# Minibinder design against a phage tail protein from Bacillota

Target phage tail protein: MIENLKQSIVDKLIELYPEYAVYDEEMPQGTNEKSFFIAITGQDYGKRFNNKFKSSVSFDIAYFSNEEAGKIKADCQNVQISLLRNFDSAGIYRVLNKKAAITDNVLHFTFNVTFYEIREEISDKMQRQQTNTNN

Starting minibinder: SSRKRELLKELGLSPLPFNDPEAEARFVAALERVRDGDTSPEAVDEVVDAARAGTSPLLAGAFERQFRKRLQ

Co-folded model of the target and the binder:
Amino acid sequence: MIENLKQSIVDKLIELYPEYAVYDEEMPQGTNEKSFFIAITGQDYGKRFNNKFKSSVSFDIAYFSNEEAGKIKADCQNVQISLLRNFDSAGIYRVLNKKAAITDNVLHFTFNVTFYEIREEISDKMQRQQTNTNN
Amino acid sequence: SSRKRELLKELGLSPLPFNDPEAEARFVAALERVRDGDTSPEAVDEVVDAARAGTSPLLAGAFERQFRKRLQ
């Protein structure tokens, strides 16, 4: 389930920014590309009822500009506006609590995804139906 | 590498960072064969396998979906 969520986030970033690099394991060394780094910063998981589980996952997507030093903040501001306006869902998952901050010339875009799941191996159709129950 | 980046861009594919130079070289060679017209299942599978060997499972999965969509 969390792997499918992470995959959906990456796919959404690629859809919005097909020319930017995406990383999830190691920070790039000396990259000359506009880049995202995806991290999970928190996770809450609780049993509800009848094999139904509520998951809440917190993400931090860091954006690294390749612009010259005097233009990095403006580039980050443009990406932050775009993410705040356009990063509203990823696959079947709704993106909630979007926030952005630029710190030390790095944009940190943070959000949560909350969903319910049933404890059986079911199709993506069932997953999408269940992710809409929390709204 | 710049060669990998240019090849991906030529094919309309997103950047794909690698953490293993040998897997990256394998990937570039395989992707060149597909660019040159070999769209056999074996050639396509070799591109995907090289990506899986040289990048994270998450990034390889995103690449595979993008790549197979381009070939349709």

Every structure and every effect on binding described here was computed, not measured.

## Binder Ser14, facing a target loop

The first step was S14T, and its predicted effect was to weaken binding. The binder's Ser14 had made a hydrogen bond to the backbone of target Pro18. Threonine kept that bond and added contact with target Ile14, so lost contacts did not explain the decline. Its branched side chain may have fitted this binder loop less comfortably.

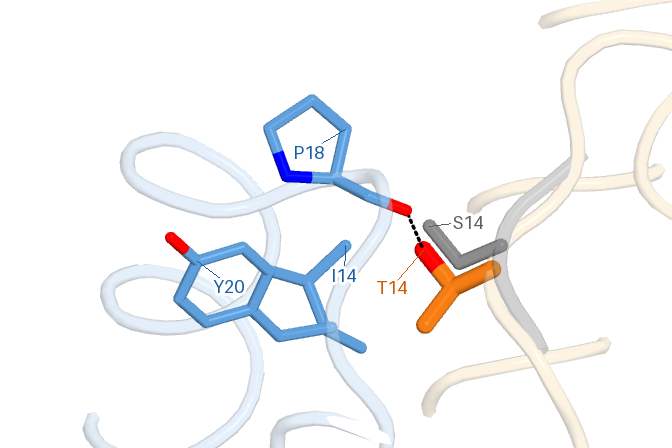
S14T near target Ile14, Pro18 and Tyr20, with the old side chain gray, the new one orange and target residues blue. The close-ups each come from a single predicted structure, whose polar contacts are dashed; some don't hold up in repeat predictions, and the text doesn't count them.

Grafting S14F onto the starting design loosened its modelled grip on the target. Phenylalanine lay against target Ile14 but, lacking a hydroxyl, gave up the bond to target Pro18. Both larger side chains had reached Ile14 and fared worse, suggesting that serine's small size mattered. Serine stayed.

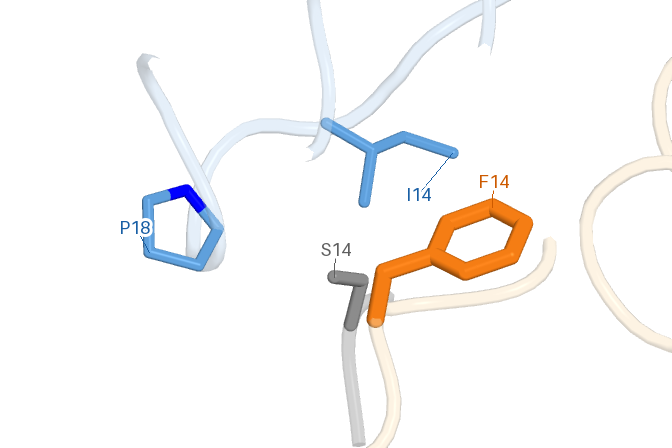
S14F beside target Ile14 and Pro18.

## Binder helix 4 and Pro15

With A62Q in place, the binder was predicted to fall far short of the best design so far, still the starting sequence. Ala62, on binder helix 4, had only grazed Gln7, Val10, Asp11 and Ile14 on a target helix. The glutamine variant could not be placed reliably, possibly because the two helices left too little room for a longer side chain.

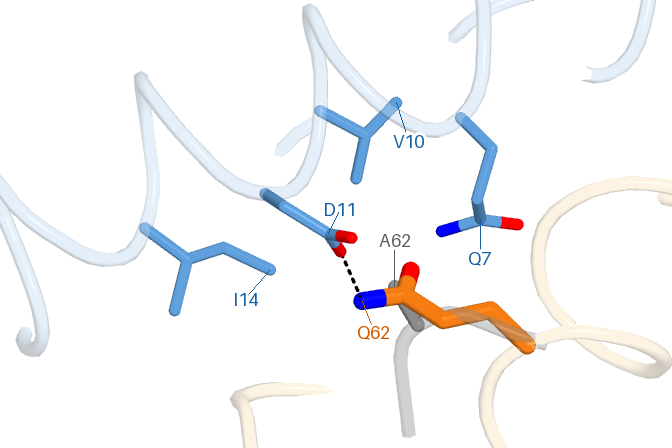
A62Q with target Gln7, Val10, Asp11 and Ile14.

With L58D in place, the modelled target was engaged far less well than by the best design so far. The binder's Leu58 had nestled against target Lys6, Gln7, Val10 and Asp24, while its backbone hydrogen-bonded to Gln7. No dependable binding arrangement emerged for the variant. Aspartate probably sacrificed nonpolar packing while bringing a like charge toward target Asp24.

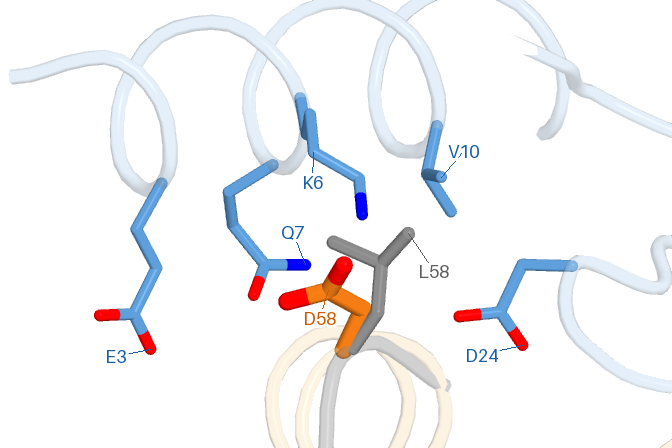
L58D laid onto the earlier design's pose, among target Glu3, Lys6, Gln7, Val10 and Asp24.

The replacement P15Q left predicted binding about as it was. Like proline, glutamine in this binder loop rested against target Glu19, Tyr20 and Ala21. Its backbone gained a hydrogen bond to that of target Pro18, while binder Ser14 exchanged its own bond to Pro18 for simple packing. The gain and loss may have cancelled, and proline was retained.

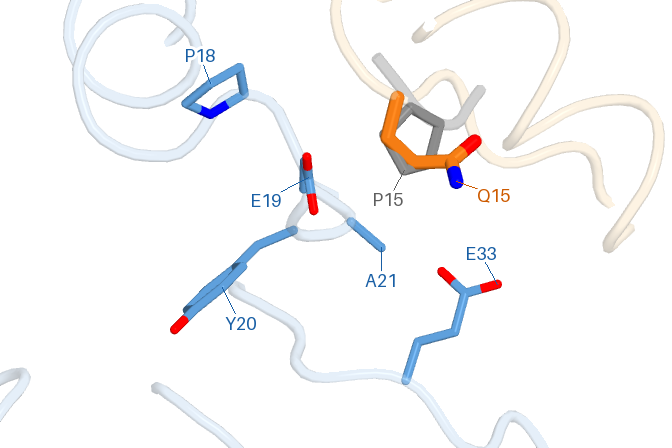
P15Q with target Pro18, Glu19, Tyr20, Ala21 and Glu33.

Introducing R65I into the best design so far greatly loosened its predicted hold. Arg65, on binder helix 4, had formed a salt bridge with target Asp11 and had both touched and hydrogen-bonded to target Gln7. Isoleucine offered neither charge nor a side-chain hydrogen bond, which may explain why this variant's position on the target was uncertain.

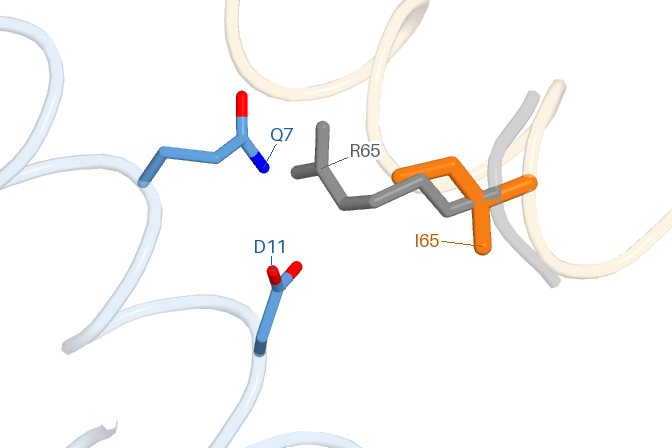
R65I opposite target Gln7 and Asp11.

Carrying A62L, the binder underperformed the best design so far by a wide computed margin. Alanine's light contact with the target helix gave way to a complex too uncertain to interpret. Leucine's nonpolar character might have suited target Val10 and Ile14, but it fared as poorly as glutamine, pointing to size as the likely problem.

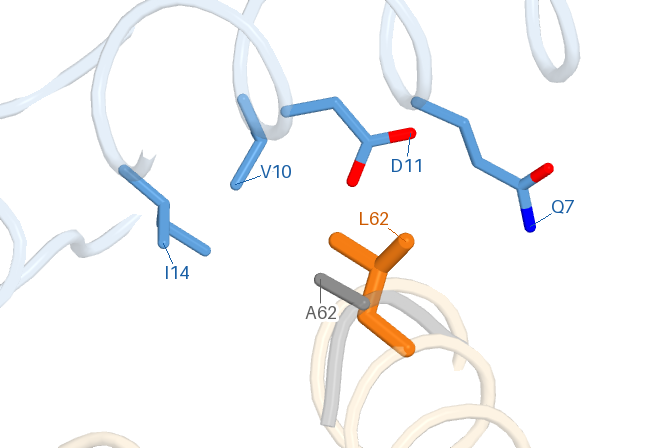
A62L with target Gln7, Val10, Asp11 and Ile14.

With R65Q, the target was predicted to be engaged less well than by the best design so far. Glutamine merely brushed target Asp11, losing arginine's salt bridge and its contacts with target Gln7. The penalty was smaller than with isoleucine, suggesting that polarity helped here but could not substitute for arginine's reach and positive charge.

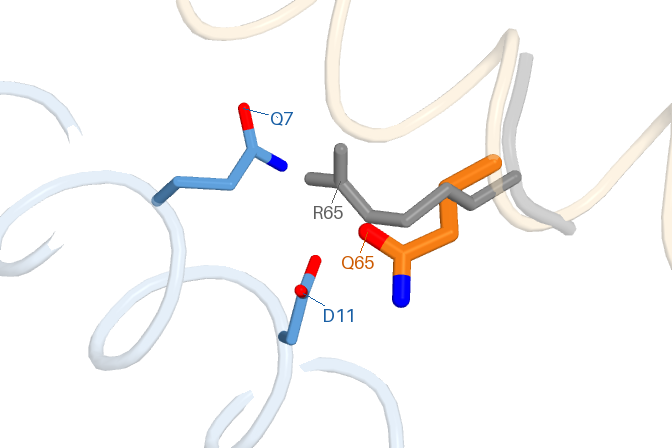
R65Q opposite target Gln7 and Asp11.

The computed effect of L58V was to weaken binding sharply. Where leucine had spanned the target helix and target Asp24, the valine variant yielded no trustworthy placement. Valine was nonpolar, but also shorter and less suited to a helix. Together with the aspartate result, this implied that the site depended on leucine's shape and reach.

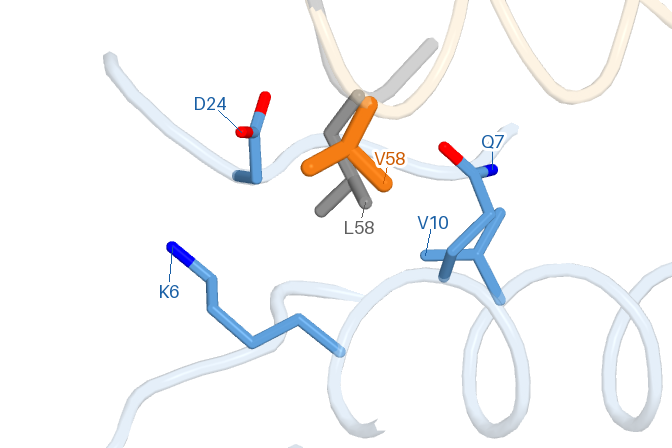
L58V laid onto the earlier design's pose, among target Lys6, Gln7, Val10 and Asp24.

## The target's acidic loop and neighboring helix

Grafting N19F onto the best design so far weakened its predicted grip. Asn19, in a binder loop, had made only glancing contact with target Glu25, and phenylalanine found no consistent partner. The contacts explained little, although an exposed aromatic ring was plausibly a poor match for this acidic edge.

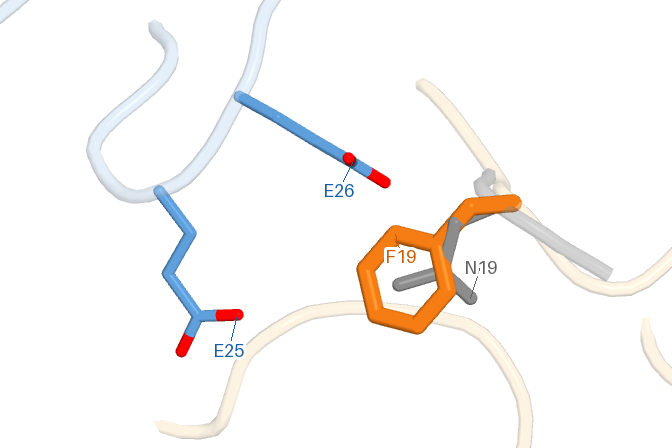
N19F near target Glu25 and Glu26.

With S56D in place, the modelled binder fell far behind the best design so far. Ser56, in the binder loop just before helix 4, had hydrogen-bonded to target Asp24 and leaned on target Glu25. The variant had no reliable docked position, probably because its new carboxylate was repelled by those two acidic residues.

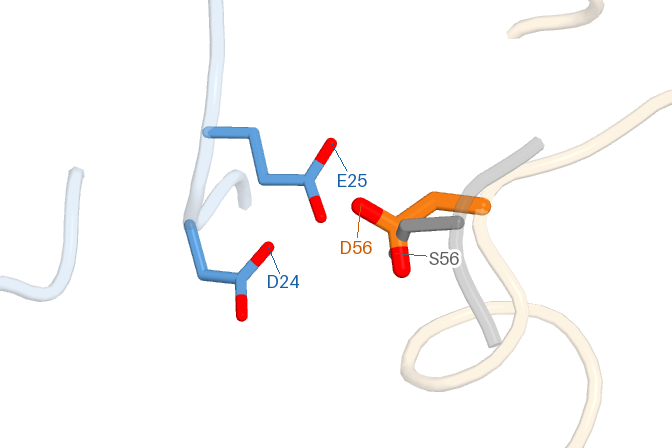
S56D beside target Asp24 and Glu25.

With A62K, predicted engagement of the target was much poorer than for the best design so far. Lysine could in principle have paired with target Asp11, which alanine had only skimmed, but no credible complex emerged. Polar, nonpolar and charged replacements had now all done badly here, most simply explained by a lack of space.

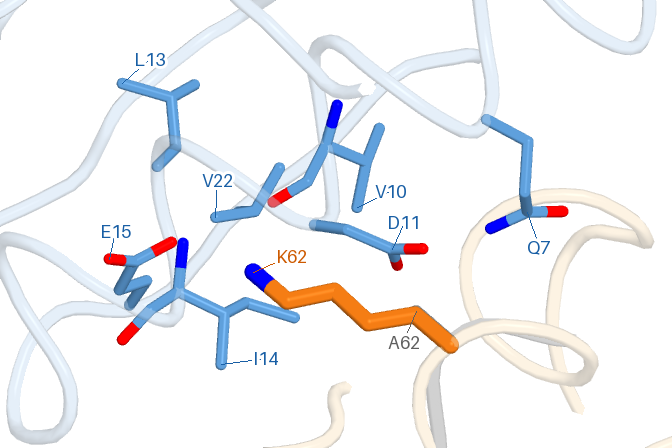
A62K laid onto the earlier design's pose, with target Gln7, Val10, Asp11, Leu13, Ile14, Glu15 and Val22.

## The start of binder helix 4 and its preceding loop

What T55S did to predicted binding was strengthen it, and this variant became the best design so far. Neither threonine nor serine at this binder loop position touched the target consistently, so contacts did not explain the gain. Removing a methyl group may have let the loop settle more favorably around neighboring binder Ser56.

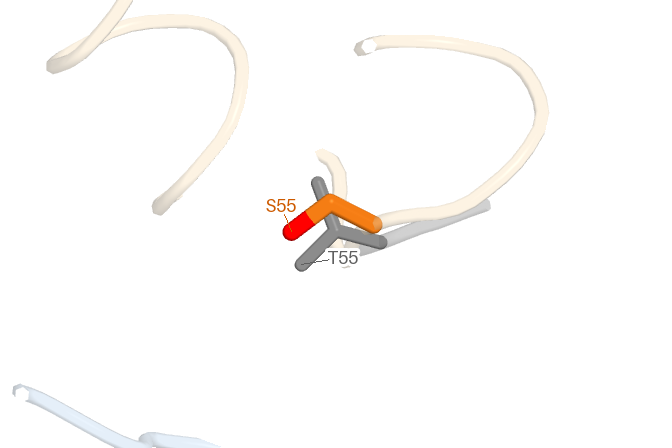
T55S, with no target residue close enough to be drawn.

Adding L59F to the best design so far, now carrying Ser55, greatly loosened its modelled grip. The binder's Leu59 had rested on Val22 in a target strand. Phenylalanine also reached target Val10, Tyr23 and Asp24, and binder Ser14 and Gln66 gained contact with target Ile14. However, binder Ser56 lost both its hydrogen bond to target Asp24 and its contact with Glu25. The ring seemed to have shifted the binder, trading a specific polar anchor for less useful packing. Leucine stayed.

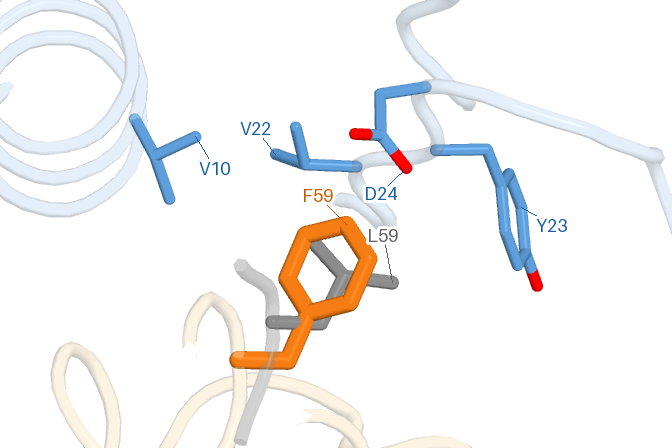
L59F among target Val10, Val22, Tyr23 and Asp24.

With G61N in place, the binder was predicted to outperform the best design so far, and the replacement was carried forward alongside T55S. Gly61, on binder helix 4, had scarcely reached target Gln7, whereas asparagine lay against it and formed a hydrogen bond. Amides can both donate and accept such bonds, and this pairing probably accounted for the gain.

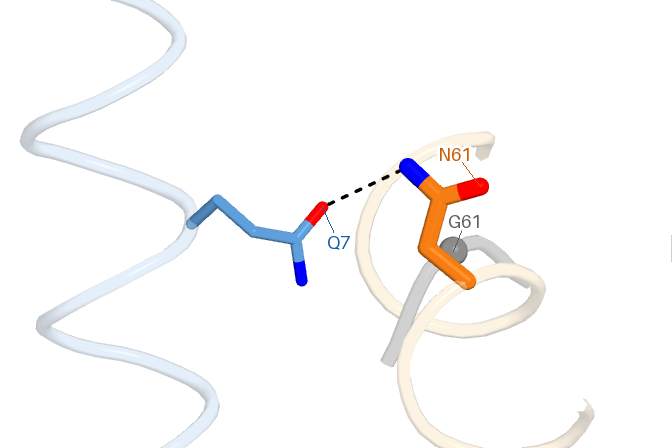
G61N beside target Gln7.

With P57K added, the modelled target was engaged about as well as by the best design so far. The binder's Pro57 had lightly touched target Gln7 and Glu25, while lysine lay against target Glu3 and formed a salt bridge with it. That bridge may have been too exposed to add much, or offset by losing proline's rigidity at the start of the helix. The replacement was not kept.

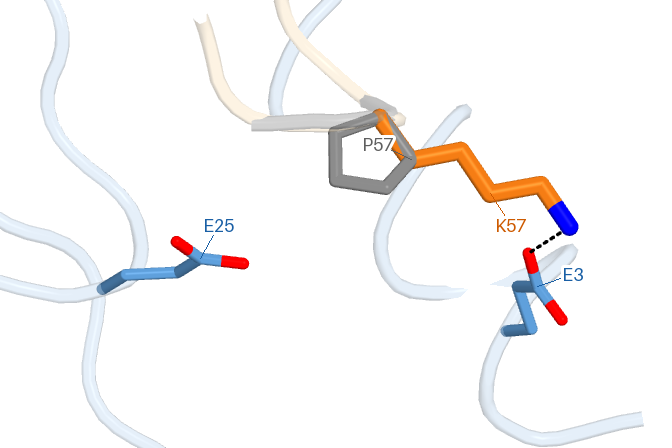
P57K with target Glu3 and Glu25.

## The interface as a whole

The best design overall was T55S/G61N, predicted to bind far better than the starting design through a confidently modelled interface.

Its sequence: SSRKRELLKELGLSPLPFNDPEAEARFVAALERVRDGDTSPEAVDEVVDAARAGSSPLLANAFERQFRKRLQ

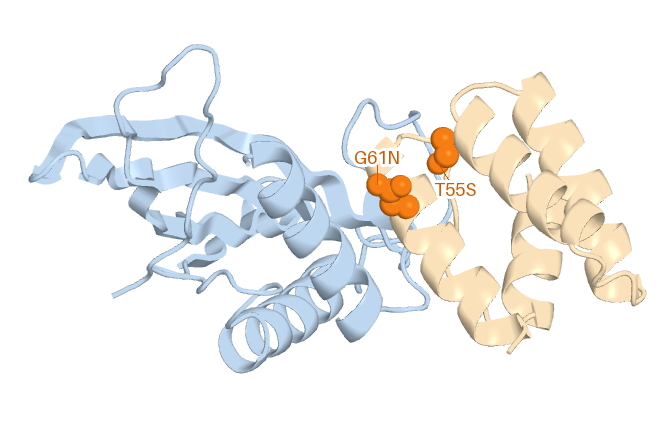
The whole final complex, with the target pale blue, the binder pale orange and the side chains changed by T55S/G61N as orange spheres.

Along the target helix, the predictions favored a close fit by binder helix 4. They preferred leucine at binder position 58, against target Lys6, Gln7, Val10 and nearby Asp24, and leucine at 59, against target Val22. They also favored a small alanine at 62, an asparagine at 61 to hydrogen-bond with target Gln7, and a long, positive arginine at 65 to pair with target Asp11.

In the binder loops, the predictions favored serine at 14 for the backbone of target Pro18, at 56 for target Asp24, and at 55 despite its lack of a steady partner. Binder position 15 accepted proline or glutamine against target Glu19, Tyr20 and Ala21. Binder Pro17 against target Tyr23 and the salt bridge from binder Arg5 to target Glu33 completed the interface, though neither was varied.

The predictions argued against larger side chains at binder positions 14, 59 and 62, aspartate at 56 or 58, a shorter residue at 58, an aromatic ring at 19, and loss of the charge at 65. Extra contacts alone did not ensure better predicted binding, particularly when they came at the cost of an existing hydrogen bond.